Interviewer: What surface of the target does this binder cover?

Designer: It covers a helix and the loops on either side of it, near the N-terminus of biotin--[acetyl-CoA-carboxylase] ligase from Chitinophagaceae. The binder is a helical minibinder of 68 residues. Every structure and binding outcome here is computed rather than measured.

Interviewer: The target sequence is: MAATFSLGEPFIELQQVESTNNYATGAVHAGLAQHGMVVFTHHQTKGKGQRNRTWQSEAGKNIAMSLVLQPPDLALSQAFLLSMATALGLRDFFAAYAGDETKVKWPNDLYWRDRKAAGILIENVVQSSEWKAAIIGIGININQTAFGTFTNKAVSLKQITGIEYEPLLLAKALCTHLSKAYEVLQKLPSEIIEEYKNHLYKLNETVRLKKGSRVFDAVVKDVTALGEIVVQHAVEERFAVGEVEWVFQ

The starting binder is: MVDLTKDEAFEEIAKMRELEMPREDGMELFDIVFDYFEGLLPAEEARKRMKPILERFEVSLGERLRRR

Predicted structure:
């Protein structure tokens, strides 16, 4: 199939790196990356999250990896569809172990119940308005059980199932789920949008949001193909990625 | 390469790849340069490790250019 990805070929295993996304980005710029290349590490010392937030992980406990799509085979205007497909592949992977309480929290997090299990960070290489590569960073809590100040906000697969896993083996299983999601994206992108909504954290429930100094409650209704969350309070409002923050109680 | 910026060093590796440096040699060179710019490898050690890779490439390139 023309849309089939050989994800994890090559599979680069690093014992330690500051950031797998930075390594993968460097490899793209050095002419050494291939479509479907995965960079995995046992210890990411300065993992990145959205808006410069740091991903914190114990060495050897979790998945920290980056996937290279070169090219992404999508229009740049479809960038959030790639995010949706990635989140769904990650959700399907995690749910195979953790069950149906696994949801996608807009825009780029995976939750089990009310706790964060994983995060996605996509960094794009664009040259002359061409989308040359997507660097898809994924961090997943697998065996970690000590989260410090995040104890009530984070969860690992081991905490959910009681089983110790091998993160490297699970990273290869994740590549299979991502490949399936990207095949669906190529063939039937409307299904990606529908399934993202079907697994949306707090869909049709009231949440608290913050925009600047404004804190308000609203019902989560949808996410658009451009990545805007659609919420309802006195009026219906839409917010782009980065315009609002979730407020947890 | 240690006297270049990070972006310039990666660009130089890309140019050598376009001139048919073997992928494995390019990856080895990249790993050395990456570790250097991450502060994990001193400049003198980086130069020492890069030297045989660069010399192999220069010899191979010279041979290919003479055949053309």

How do the two meet?

Designer: From binder helix 1, Phe10, Ile13 and Ala14 gather around target Ala30, while Arg17 rests on target Leu32. From helix 2, Arg23 and Met27 also reach Leu32, Phe30 lies across the target helix, Asp31 and Phe34 meet target Tyr23, and Glu38 sits by target Glu18. This is the first working design, and each trial is compared with the working design of the moment.

Interviewer: What does arginine 17 to isoleucine do, in helix 1?

Designer: Predicted affinity is about the same. Isoleucine leans on target Leu32 as arginine does, suggesting that this contact needs no positive charge. The working design keeps Arg17.

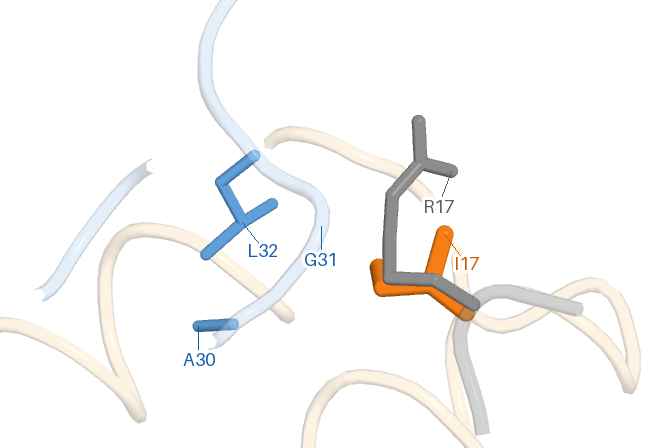
Arginine 17 to isoleucine, with the old side chain gray, the new one orange, and target Ala30, Gly31 and Leu32 blue. The close-ups each come from a single predicted structure, whose polar contacts are dashed; the discussion ignores those that don't recur across predictions.

Interviewer: And phenylalanine 34 to asparagine, in helix 2?

Designer: The calculation has no real preference. The ring touches target Val17, Asn22 and Tyr23, whereas the small polar amide only grazes Tyr23. Binder Phe10 also loses touch with target His29. Those contacts apparently add little overall, but Phe34 stays.

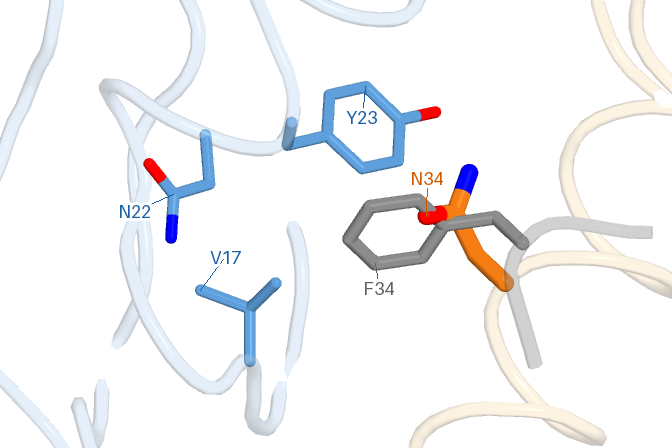
Phenylalanine 34 to asparagine, beside target Val17, Asn22 and Tyr23.

Interviewer: What about aspartate 31 to methionine, a turn earlier?

Designer: That variant is predicted to bind worse and is set aside. Aspartate hydrogen-bonds to target Tyr23, while methionine merely brushes it, and binder Phe30 loses contact with target Ala30. A carboxylate is a good partner for a tyrosine hydroxyl, so the missing bond is a plausible cause.

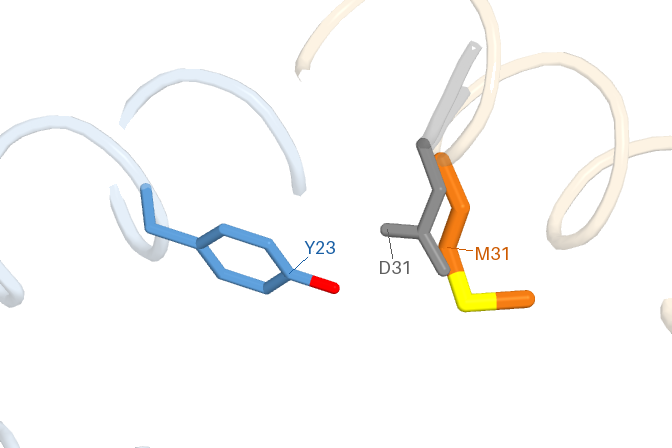
Aspartate 31 to methionine, beside target Tyr23.

Interviewer: How does arginine 23 to tryptophan fare, in helix 2?

Designer: Predicted affinity increases greatly. Arginine hydrogen-bonds to target Gln34 and the backbone of target Leu32. Tryptophan gives up Gln34 but retains a bond to that backbone, and settles against target Pro10 and Leu32. The indole probably suits this spot because it combines a hydrogen-bond donor with a broad face that can cover nonpolar side chains. Trp23 enters the working design.

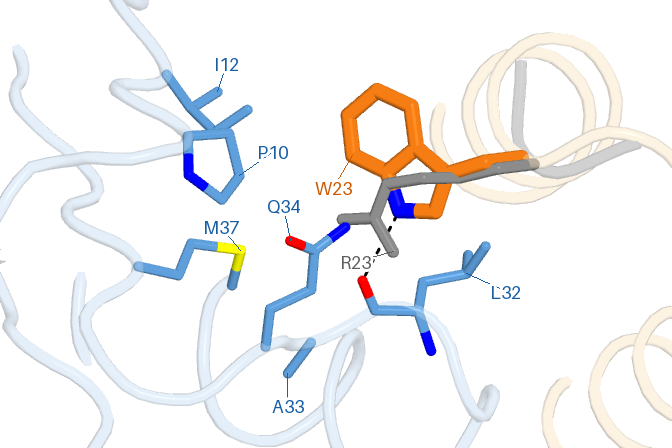
Arginine 23 to tryptophan, among target Pro10, Ile12, Leu32, Ala33, Gln34 and Met37.

Interviewer: Back in helix 1, what comes of alanine 14 to serine?

Designer: Predicted binding is essentially unchanged. Both residues sit against target Ala30 and share a backbone-to-backbone hydrogen bond with it. The added hydroxyl finds no new partner on the target, and Ala14 remains.

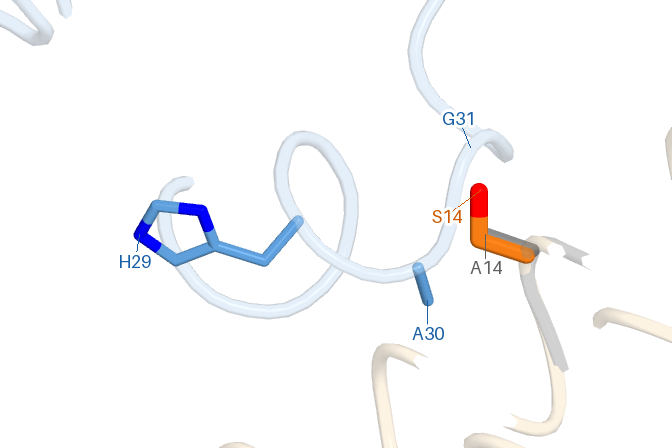
Alanine 14 to serine, near target His29, Ala30 and Gly31.

Interviewer: And phenylalanine 10 to leucine, in the same helix?

Designer: By the model, it is about as likely to bind. Leucine covers target Gly26, His29 and Ala30 just as phenylalanine does, although binder Phe30 loses its contact with Ala30. An aromatic ring seems optional here. The mutation is not carried forward.

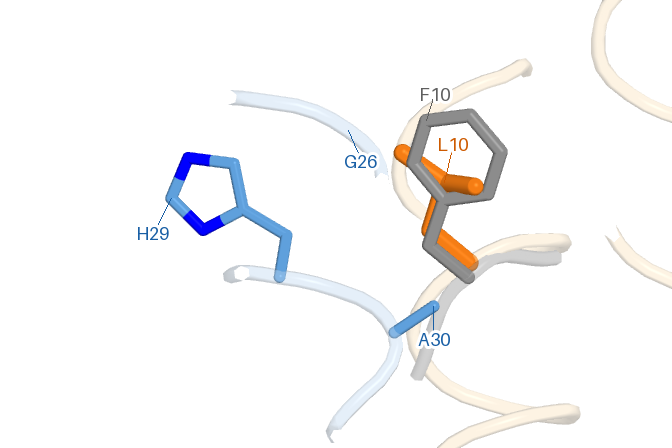
Phenylalanine 10 to leucine, beside target Gly26, His29 and Ala30.

Interviewer: What happens with lysine 48 to arginine, in helix 3?

Designer: Predicted affinity holds level. Neither side chain makes a lasting contact with the target, and the positive charge is conserved, so the interface has little reason to respond. Lys48 stays.

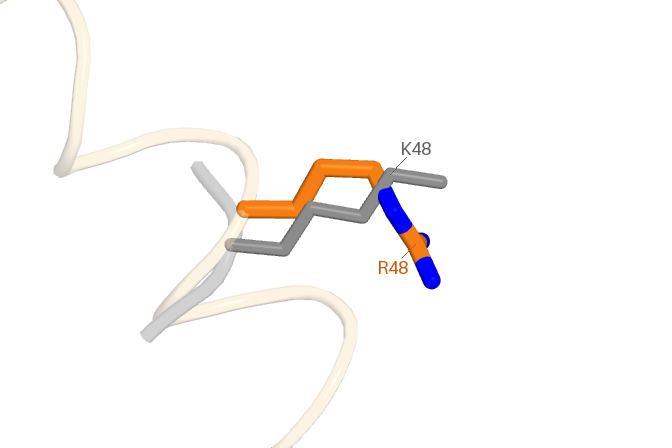
Lysine 48 to arginine, with no target residue close enough to be drawn.

Interviewer: What about aspartate 31 to tyrosine?

Designer: The calculation disfavors it. The hydrogen bond to target Tyr23 disappears, and the new ring hardly reaches that residue. Tyrosine has a hydroxyl of its own, but presumably holds it too far out to replace aspartate's bond. Asp31 is retained.

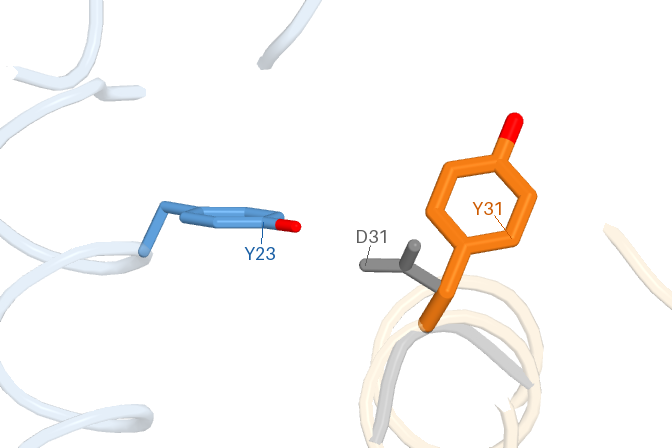
Aspartate 31 to tyrosine, beside target Tyr23.

Interviewer: And arginine 17 to leucine?

Designer: Predicted affinity is lower, so Arg17 stays. Leucine keeps the contact with target Leu32 and adds one with target Gly31, which doesn't explain the decline. Lost charge alone is a doubtful reason, since isoleucine is tolerated, though that trial precedes Trp23.

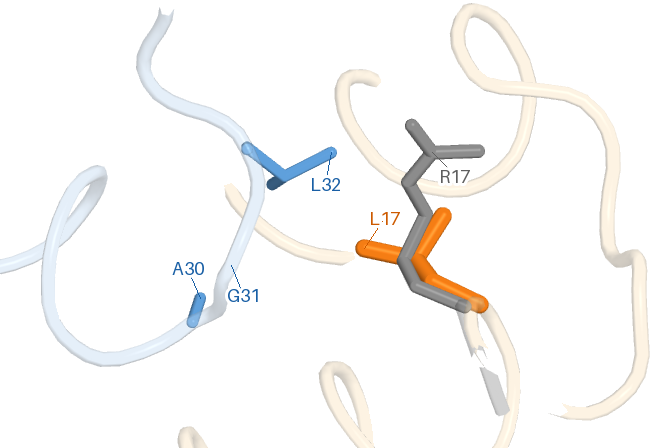
Arginine 17 to leucine, near target Ala30, Gly31 and Leu32.

Interviewer: What does phenylalanine 34 to isoleucine do?

Designer: It is predicted to bind better, and Ile34 joins Trp23 in the working design. Isoleucine stays against target Tyr23 but lets go of target Val17 and Asn22, while binder Glu38 gains a hydrogen bond to the backbone of target Glu18. A compact hydrophobic residue may let this part of helix 2 settle while still covering the tyrosine. Asparagine is small too, but scarcely touches Tyr23, which could be why it brings no gain.

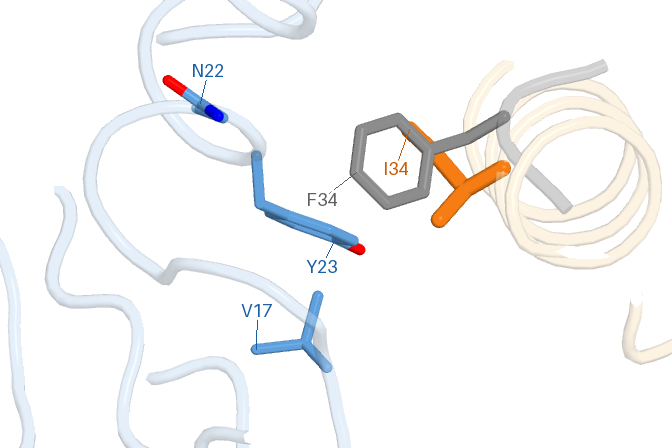
Phenylalanine 34 to isoleucine, beside target Val17, Asn22 and Tyr23.

Interviewer: How about phenylalanine 10 to tyrosine?

Designer: The calculation rates the two about equally. Either ring lies over target Gly26, His29 and Ala30, and the hydroxyl adds no bond to the target. Taken with leucine, this suggests that several sizeable side chains can cover the patch. Phe10 is kept.

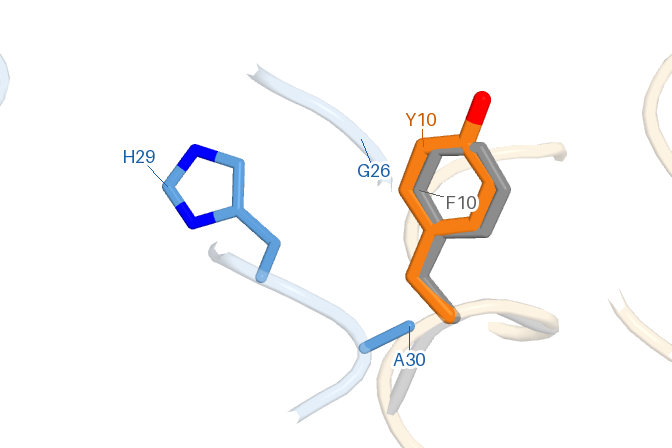
Phenylalanine 10 to tyrosine, beside target Gly26, His29 and Ala30.

Interviewer: And aspartate 31 to serine?

Designer: Predicted affinity is much the same. Serine preserves the hydrogen bond to target Tyr23, though binder Phe10 slips off target His29. Methionine and tyrosine both lose this bond and are disfavored, so the likely requirement is a short hydrogen-bonding side chain, charged or not. The working design keeps Asp31.

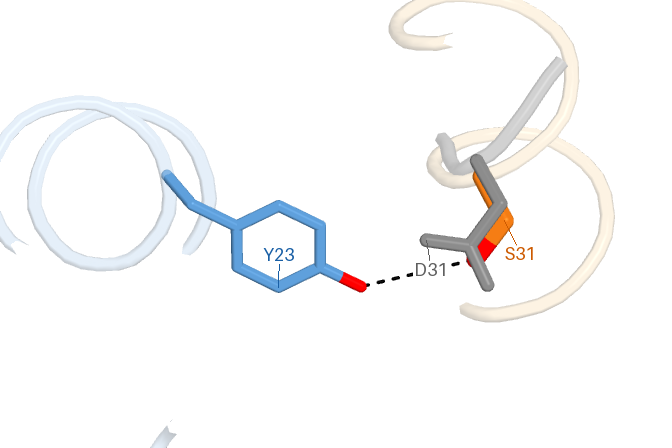
Aspartate 31 to serine, beside target Tyr23.

Interviewer: What comes of glycine 26 to methionine, in the binder's helix 2?

Designer: Predicted affinity decreases sharply. Glycine only skims target Leu32, and methionine makes fuller contact with it. However, binder Arg17 loses Leu32, and binder Trp23 loses a contact it has in the working design with target Ile12. The added bulk probably wedges into a close fit and displaces its neighbors. The glycine stays.

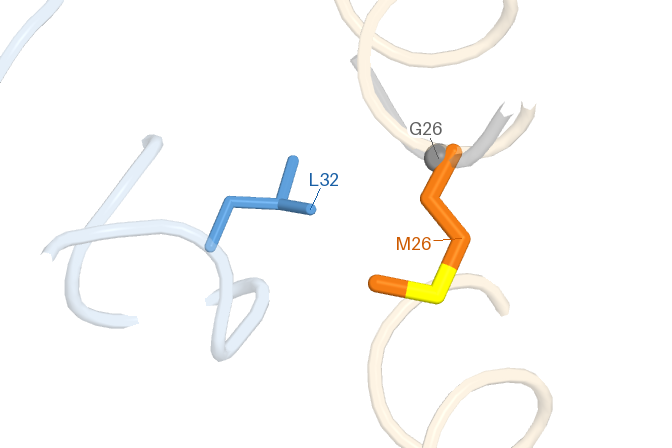
Binder glycine 26 to methionine, beside target Leu32.

Interviewer: What about alanine 14 to arginine?

Designer: It is predicted to bind about as well. The contact and backbone hydrogen bond with target Ala30 both survive. Binder Phe10 loses target His29 and binder Trp23 loses target Ile12, at no evident cost, so losing Ile12 alone is unlikely to explain the previous trial. Ala14 is retained.

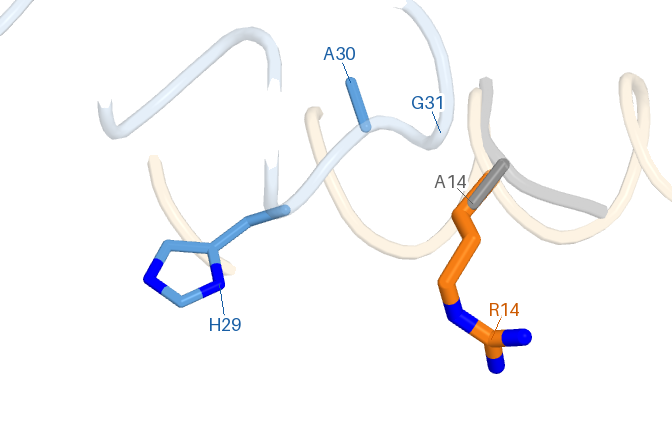
Alanine 14 to arginine, near target His29, Ala30 and Gly31.

Interviewer: And alanine 14 to isoleucine?

Designer: By the model, that variant is less likely to bind, and it is dropped. Isoleucine still touches target Ala30, but the backbone hydrogen bond is gone. Binder Ile13 also loses Ala30, and binder Arg17 loses the hydrogen bond it now makes to the backbone of target Gly31. Since serine and the long arginine both fit, size alone seems not to be the trouble. Isoleucine branches right beside the backbone, which may hold the two chains apart.

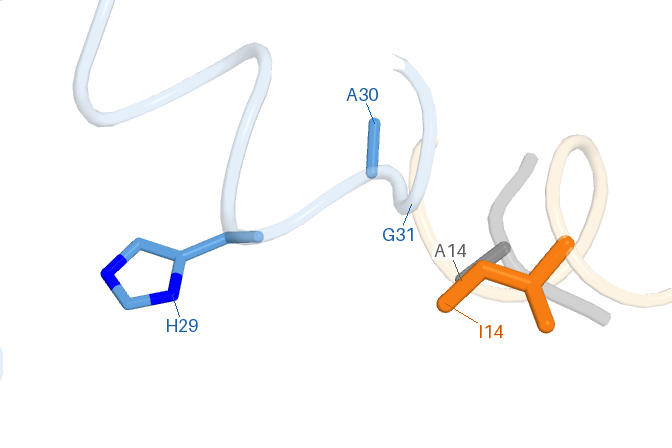
Alanine 14 to isoleucine, near target His29, Ala30 and Gly31.

Interviewer: How does the binder fare with glycine 26 to tryptophan?

Designer: It is predicted to bind far worse and is not adopted. Glycine lightly touches target Leu32, but the tryptophan variant cannot be placed reliably on the target, so its contacts are unknown. Crowding is a reasonable inference, consistent with methionine at this position.

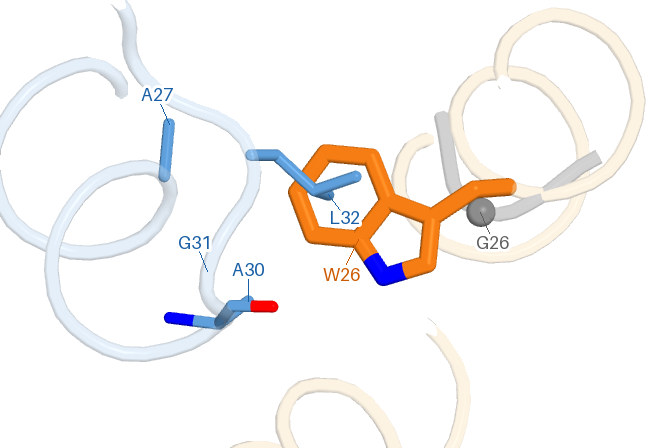
Binder glycine 26 to tryptophan, laid onto the earlier design's pose, with target Ala27, Ala30, Gly31 and Leu32.

Interviewer: Which design ranks highest overall?

Designer: The one carrying arginine 23 to tryptophan and phenylalanine 34 to isoleucine. Its predicted affinity is far higher than the starting binder's, and its interface is modelled with confidence. Its sequence is: MVDLTKDEAFEEIAKMRELEMPWEDGMELFDIVIDYFEGLLPAEEARKRMKPILERFEVSLGERLRRR

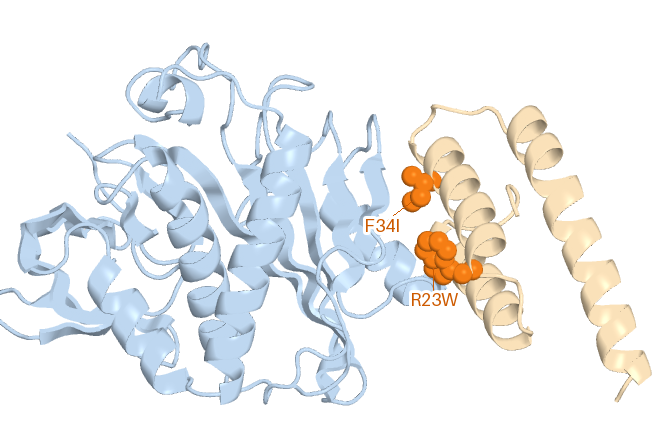
The whole final complex, with the target pale blue, the binder pale orange, and the changed side chains, Trp23 and Ile34, as orange spheres.

Interviewer: What does this target want from a binder?

Designer: The predictions favor nonpolar cover over target Tyr23, Ala30 and Leu32, with hydrogen bonds around it. At binder position 23 they favor tryptophan, which reaches target Pro10, Ile12 and Leu32 while bonding to the Leu32 backbone. Facing target Tyr23, they favor a compact hydrophobic residue such as isoleucine at binder position 34, and a short hydrogen-bonding one, aspartate or serine, at 31. Binder Phe30 spans the middle of the site, supported by Ile13, Met27 and Glu38, though no trial tests those four.

Binder position 10 accepts phenylalanine, tyrosine or leucine, and position 14 accepts alanine, serine or arginine. The predictions disfavor isoleucine at 14, leucine at 17, and replacements at 31 that give up the bond to target Tyr23. Most strongly, they disfavor bulk at binder position 26, where glycine appears to leave the room that target Leu32 needs.